Designing a minibinder for a DUF6922 domain-containing protein

How can a small helical protein complement a surface that mixes nonpolar side chains, charged groups and exposed backbone? Nonpolar groups favor burial, while polar groups need new partners when they lose water. That is the problem posed by this site on a DUF6922 domain-containing protein from Nitrospirota.

Target sequence: MSIIFKNQGAKRYAYLSALEGNAIRQRYIGNAEDPAVKKLLRLRDDSASVPDRLAYLFWDTSVRNIHIKKHARSIITRILELGDMDAVQWMQTVYPGTKIIEVLLTARNISDKCRNFWKIWYEVDNDA

Starting binder, 63 residues: SAAALLRAFIEYGRDLERLEYFVREVFSREPEEVRELLEAFIDFFGDKYPDKREIFKKILEEN

In silico complex, binder last:
Amino acid sequence: MSIIFKNQGAKRYAYLSALEGNAIRQRYIGNAEDPAVKKLLRLRDDSASVPDRLAYLFWDTSVRNIHIKKHARSIITRILELGDMDAVQWMQTVYPGTKIIEVLLTARNISDKCRNFWKIWYEVDNDA
Amino acid sequence: SAAALLRAFIEYGRDLERLEYFVREVFSREPEEVRELLEAFIDFFGDKYPDKREIFKKILEEN
């Protein structure tokens, strides 16, 4: 089920769109300026998932079930330990460096080798 | 600094010749910092990126 917009003049209208059998069914839910529509878009964005190309890092669940903000520590930890450079690049576009460093320094489930490398790479001082 | 140049490596690692040139340039100016970064990369990422590993080993051996 997805939210789509249709333009009519200068106004945009939001619909819930779903494929049912071989037909697309669309239900009008409001114009784009409607506070209820804006609230639904925020709830959908808060539940946004990890890109499918990174699914190999999250073998224990569907990436569509992973909430980028709610599960940030788990996502960052797994990318730091197991990610390739494409995964790291995506992580850096989504999370601020302060969050990445916070997780790096406080996560209990990353290897010493991983923590050492990323401390050097991000120029993080040791616990002095 | 050296760290900033090697961070660009994550974004531009498909051109090994350009990467080698940039690493050599920064190494000449900041040898201790770049040595540490290269050694850490080889230890952590070396098996995942063997071509880069061998280039970095070559650079380290020259110094």

Every structure and outcome here is computed, and none is measured. Each step mutates the running best, which at first is the starting binder.

Step 1. If K48R is made in the binder's third helix, would you expect a stronger or weaker binder? Result: Neither; predicted binding is comparable to before. Binder Lys48 hydrogen-bonds to the backbone of target Leu82 and Gly83 and rests against Asp84. Arginine instead bonds to the backbone of Glu81 and Gly83, apparently an even trade between two long, positive hydrogen-bond donors. Lysine stays.

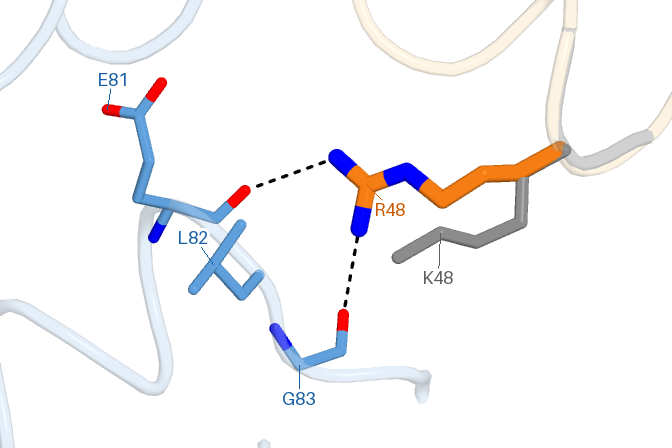
K48R near target Glu81, Leu82 and Gly83, with the old binder laid onto the new pose, the old side chain gray, the new one orange and target residues blue. Only one of the repeated predictions is pictured each time, with dashes for its possible hydrogen bonds; the discussion ignores those that don't recur across predictions.

Step 2. Does a variant with A40H, F44L and F45L, all in the third helix, bind more tightly than the running best? Result: No; predicted binding is far weaker. All three original residues touch target Phe117, with binder Phe44 also meeting target Lys113 and Cys114, and binder Phe45 meeting target Trp118. The variant cannot be placed reliably and is dropped. Removing two rings while enlarging the alanine may spoil the fit, but no single mutation can be blamed.

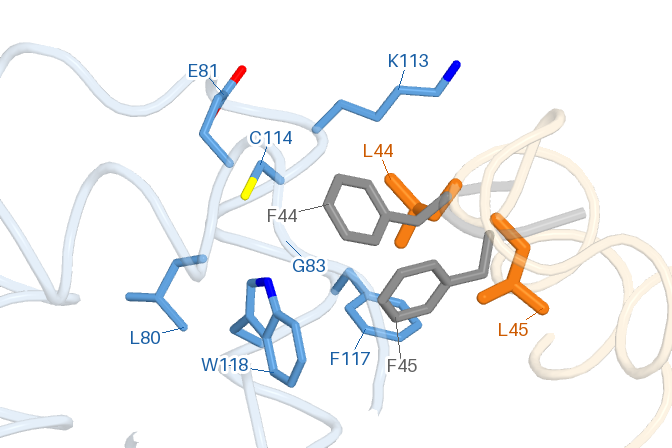
F44L and F45L near target Lys113, Cys114, Phe117 and Trp118.

Step 3. Do A40G, F41L and F45Y together disrupt the binder's association with the target? Result: Yes, predicted association is severely disrupted. Binder Ala40, Phe41 and Phe45 gather around target Phe117, and with all three changed no dependable complex emerges. Glycine can destabilize a helix and leucine lacks a flat aromatic face, though this step cannot separate the causes. None is kept.

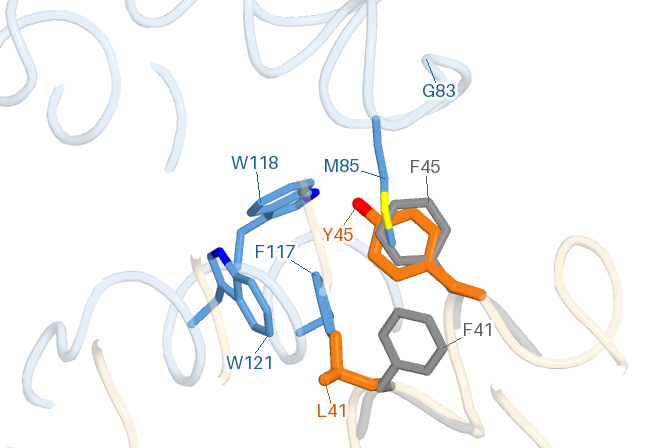
F45Y and F41L near target Phe117, Trp118 and Trp121, with the variant laid onto the earlier design's pose.

Step 4. Is binding to the target preserved in the F45I variant? Result: No, it is predicted to be reduced. Binder Phe45 lies against target Phe117 and Trp118, whereas isoleucine only grazes Gly83. Being nonpolar seems insufficient here, since the shorter, branched side chain misses both aromatic partners. The running best is unchanged.

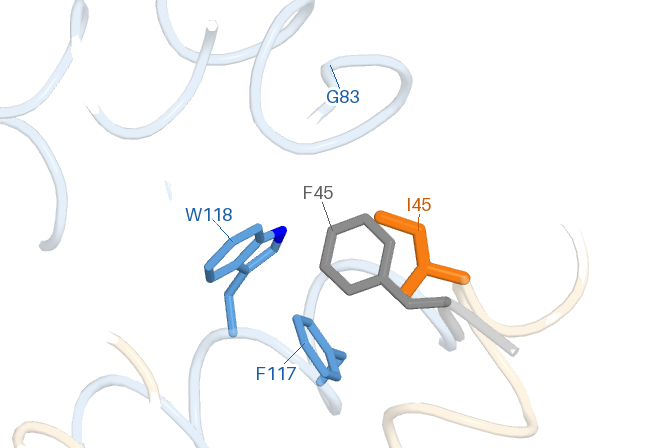
F45I near target Gly83, Phe117 and Trp118.

Step 5. Could F45D give the binder a tighter hold on the target? Result: No, the predicted hold is much looser. The ring that meets target Phe117 and Trp118 gives way to a short carboxylate, and the binder's position becomes uncertain. Lost packing and the cost of burying a charge probably add together. Aspartate is rejected.

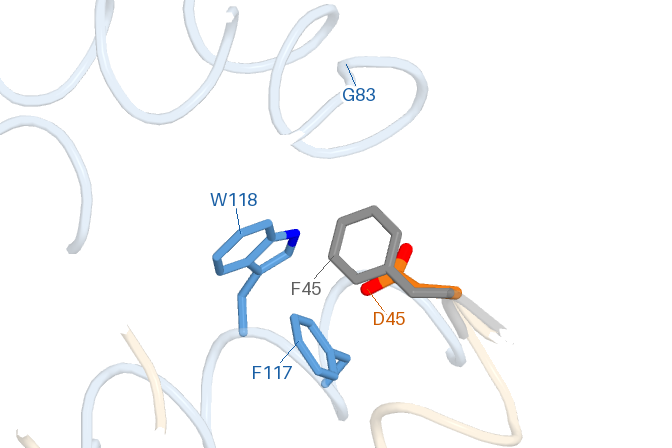
F45D near target Gly83, Phe117 and Trp118, with the variant laid onto the earlier design's pose.

Step 6. Say F45Y alone goes into the binder. Gain, loss, or no real change in binding? Result: A predicted gain. Tyrosine keeps the contacts with target Phe117 and Trp118, adds one with Met85, and hydrogen-bonds to the backbone of Gly83. It seems to suit a spot where nonpolar surface borders exposed backbone. A like-charge approach between binder Glu33 and target Glu123 also disappears in this model. F45Y joins the running best, which suggests that the loss in step 3 involves A40G, F41L or the combination.

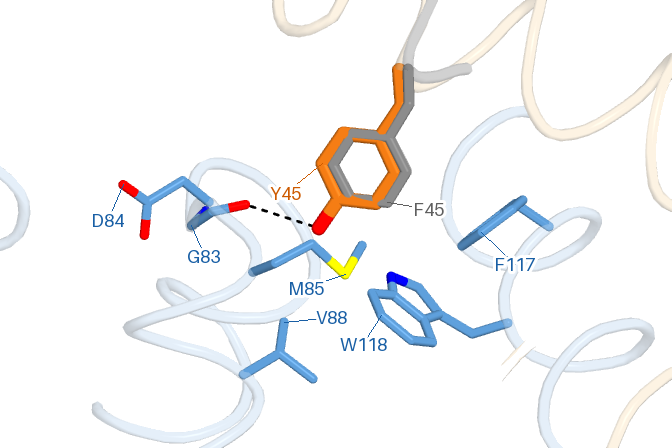
F45Y near target Gly83, Met85, Phe117 and Trp118.

Step 7. If I10V is made in the first helix, with Y12N and G13P in the following loop, would you call the binder stronger or weaker? Result: Stronger, by prediction. Binder Val10 touches target Trp121 as isoleucine does, and binder Asn12 brushes target Gln89 where tyrosine has no lasting contact. Neither glycine nor proline at position 13 engages the target steadily. Elsewhere, binder Glu11 gains a hydrogen bond to target Trp121 and binder Ala40 reaches target Ile120, while binder Phe41 and Asp43 lose packing against target Phe117 and Lys113, respectively. A reshaped loop may be responsible, but the credit cannot be divided. All three mutations carry forward.

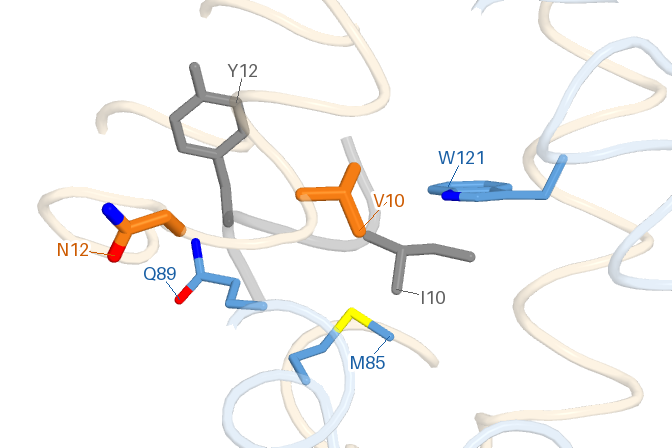
I10V and Y12N near target Met85, Gln89 and Trp121.

Step 8. Does the variant with F44L, K48R and Y49Q bind more tightly than the running best? Result: No; modelled binding is far weaker. Binder Phe44 contacts target Glu81, Lys113, Cys114 and Phe117, while binder Lys48 and Tyr49 bond to the target backbone at Leu82, Gly83 and Met85. The variant has no trustworthy placement and is discarded. Since K48R alone is tolerated in step 1, losing one or both rings is the likelier cause.

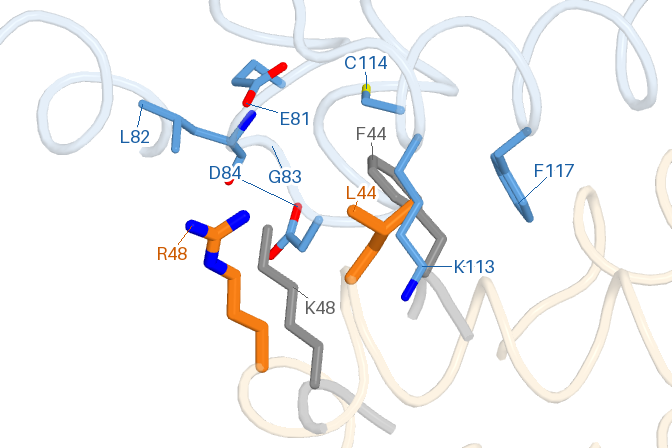
F44L and K48R near target Leu82, Gly83, Lys113 and Phe117.

Step 9. Do the loop mutation N12S and the third-helix mutations E33Y and L37Y disrupt association? Result: Yes, predicted association suffers greatly. Binder Ser12 loses the faint contact with target Gln89. Binder Tyr33 replaces a glutamate near target Glu123, touching Ile120 and bonding to its backbone. Binder Tyr37, like leucine, meets target Ile120 and Trp121, though binder Ala40 no longer reaches the former. These mostly reasonable contacts do not explain so large a loss. The set is dropped.

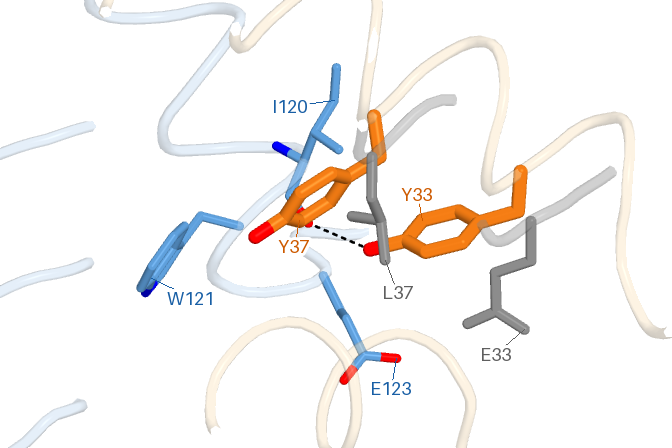
L37Y and E33Y near target Ile120, Trp121 and Glu123.

Step 10. Is binding preserved with Y49D, in the loop after the third helix? Result: No, it is sharply reduced in the prediction. Binder Tyr49 lies against target Met85 and hydrogen-bonds to its backbone. Aspartate does neither, and binder Lys48 loses its bond to target Leu82. A negative charge near target Asp84 may add to the cost. Tyrosine stays.

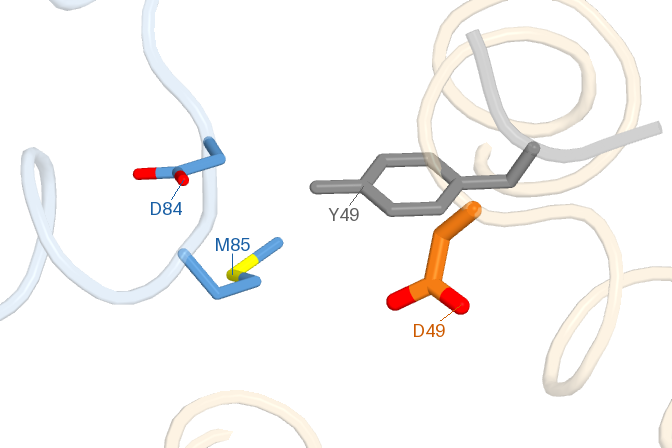
Y49D near target Asp84 and Met85.

Step 11. Could K48E tighten the binder's hold? Result: No, the expected hold is far looser. Binder Lys48 donates hydrogen bonds to the backbone of target Leu82 and Gly83, while glutamate finds no stable partner. Together with the tolerance for arginine, this suggests that the backbone carbonyls here favor a positive donor. Lysine is retained.

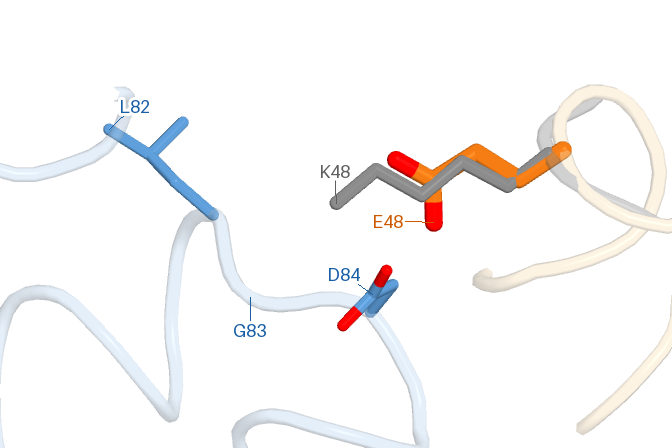
K48E near target Leu82, Gly83 and Asp84.

Step 12. Say R7H goes into the first helix, with D43E and Y45K in the third. Gain, loss, or no real change? Result: A large predicted loss. Binder Arg7 leans on target Trp121 and bonds to its backbone, binder Asp43 uses its own backbone to bond to target Lys113, and binder Tyr45 nestles among target Met85, Phe117 and Trp118. With all three altered, no convincing complex forms, and their separate effects remain unknown. None is adopted.

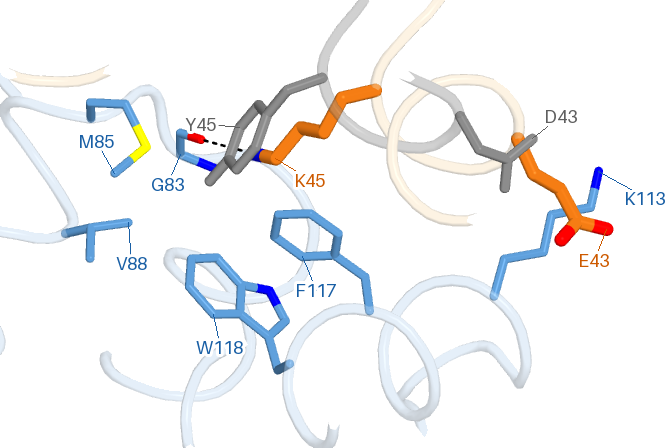
Y45K and D43E near target Met85, Lys113, Phe117 and Trp118.

Step 13. If Y45R is made, is the binder stronger or weaker? Result: Weaker, as modelled. Arginine keeps a hydrogen bond to the backbone of target Gly83 and adds one to that of Leu80, but gives up tyrosine's packing against Met85, Phe117 and Trp118. The binder shifts, its Phe41 leaves target Trp121, and its Tyr49 loses the bond to target Met85. Hydrogen bonding apparently cannot make up for the ring, so Tyr45 stays.

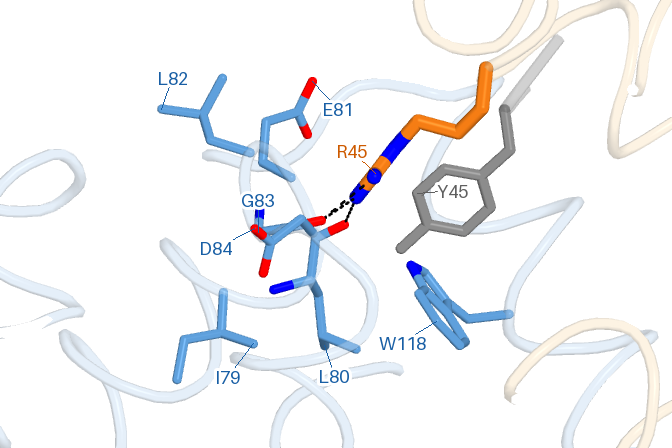
Y45R near target Leu80, Gly83 and Trp118.

Step 14. Does the A4M variant, altered early in the first helix, bind more tightly than the running best? Result: No, predicted binding is essentially unchanged. Alanine and methionine both merely skim target Glu123, suggesting a peripheral position. Binder Arg7 gains a salt bridge to target Glu123 and binder Glu11 a hydrogen bond to target Gln92, without evident benefit. Alanine stays.

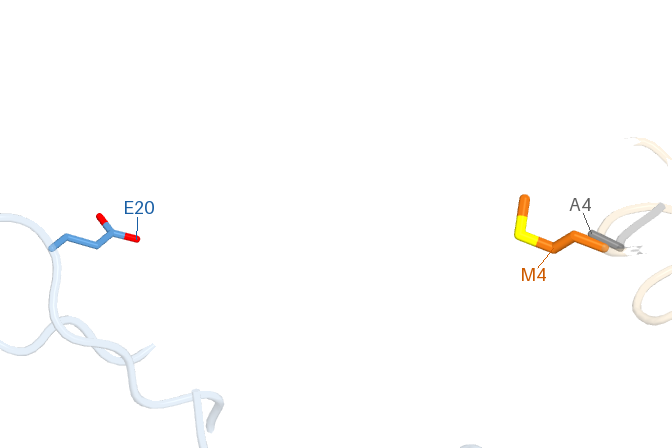
A4M shown with target Glu20.

Step 15. Does E11D, at the end of the first helix, disrupt association? Result: Yes, predicted association is weakened. Binder Glu11 rests against target Met85 and hydrogen-bonds to Trp121, whereas aspartate makes only glancing contact with Met85 and Gln92. The charge is the same, so reach is probably what matters. Glutamate is retained.

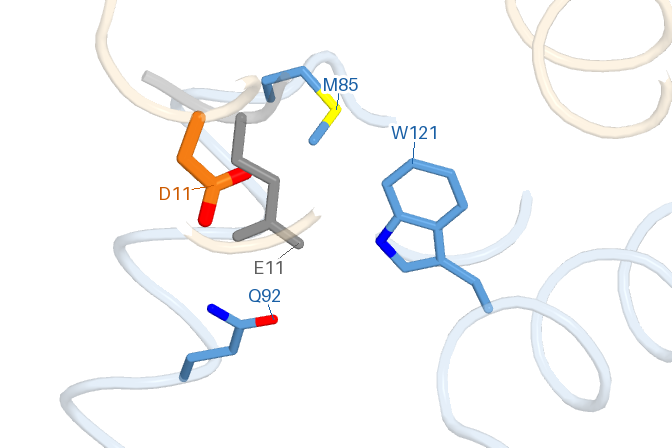
E11D near target Met85, Gln92 and Trp121.

Step 16. Is binding preserved in the Y49A variant? Result: No, computed binding is reduced. Alanine loses both the packing and the backbone bond at target Met85, and binder Lys48 again releases target Leu82. New contacts between binder Tyr45 and target Asp84 do not appear to compensate. The loss is milder than with Y49D, suggesting that removing tyrosine has one cost and adding negative charge another. Tyr49 stays.

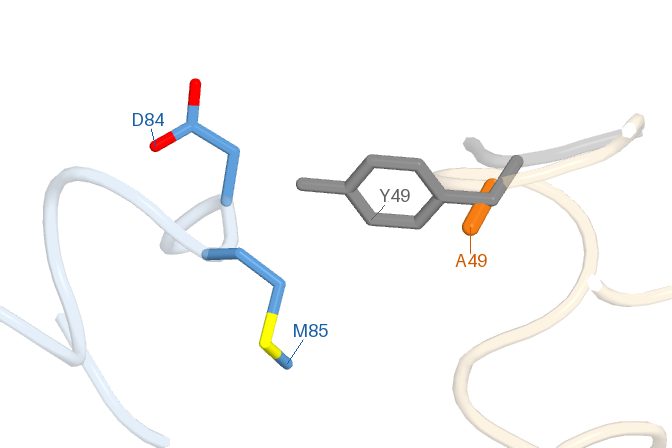
Y49A near target Asp84 and Met85.

Step 17. Could E33K, early in the third helix, give the binder a tighter hold? Result: Yes, a tighter hold is predicted. In the running best, binder Glu33 sits close to the similarly negative target Glu123. Lysine forms a salt bridge there, and binder Arg7 gains one too. Because the Arg7 bridge also appears in steps that bring no gain, replacing repulsion with attraction at position 33 is the likelier explanation. E33K is carried forward.

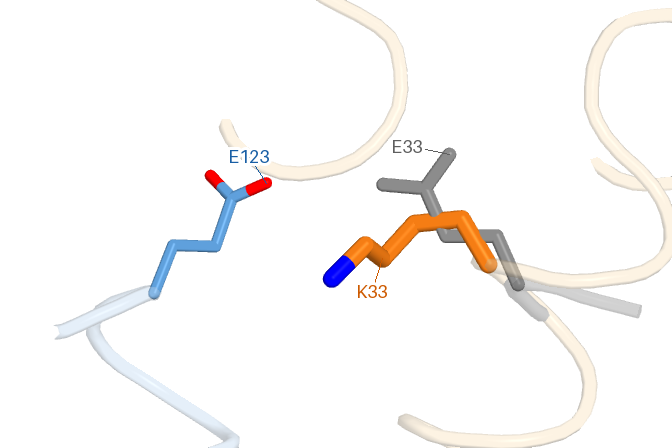
E33K near target Glu123.

Step 18. Say L6K goes into the first helix. Gain, loss, or no real change in binding? Result: A predicted loss. Binder Leu6 has no persistent target contact in the running best. Lysine lies against target Trp121, bonds to its backbone and pairs with Glu123. However, binder Arg7 loses those same Trp121 contacts, and binder Ala3 leaves target Glu123. Despite added packing elsewhere, lysine seems to displace a better-suited neighbor. Leucine stays.

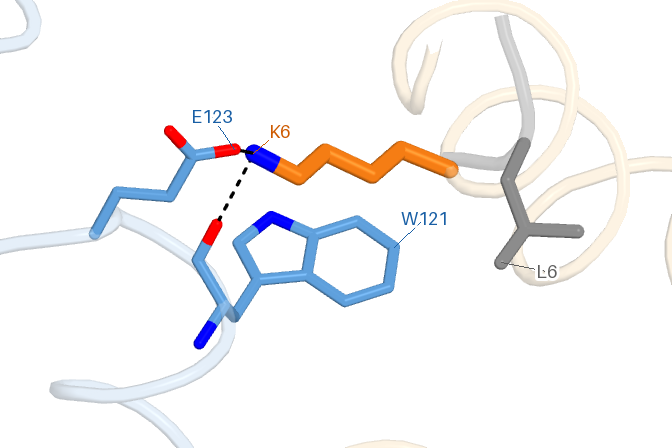
L6K near target Trp121 and Glu123.

The overall best design carries I10V, Y12N, G13P, E33K and F45Y. It is predicted to bind far better than the starting binder, with a confidently modelled interface.

Final sequence: SAAALLRAFVENPRDLERLEYFVREVFSREPEKVRELLEAFIDFYGDKYPDKREIFKKILEEN

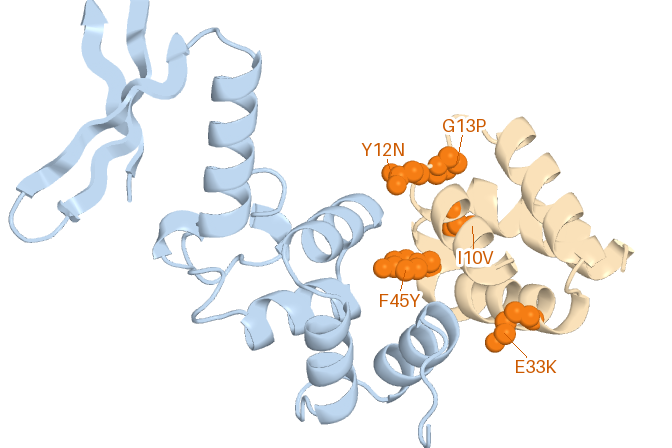
The whole final complex, with the target pale blue, the binder pale orange and side chains that differ from the start as orange spheres.

What does this target want from a binder? The predictions favor nonpolar cover for target Phe117, Trp118, Ile120 and Trp121, supplied by binder Val10, Leu37, Ala40, Phe41, Phe44 and Tyr45. Of these positions, only 45 is tested alone, and it does best with tyrosine, which combines a ring with a hydrogen bond to the target backbone. Around this core, the models favor a binder with tyrosine at 49, a long positive donor at 48, the reach of glutamate at 11, and positive side chains at 33 and probably 7 facing target Glu123. They disfavor negative charge at binder positions 33, 45, 48 and 49, loss of the ring at 45 or 49, a shorter acid at 11, and a lysine at 6 that appears to compete with Arg7.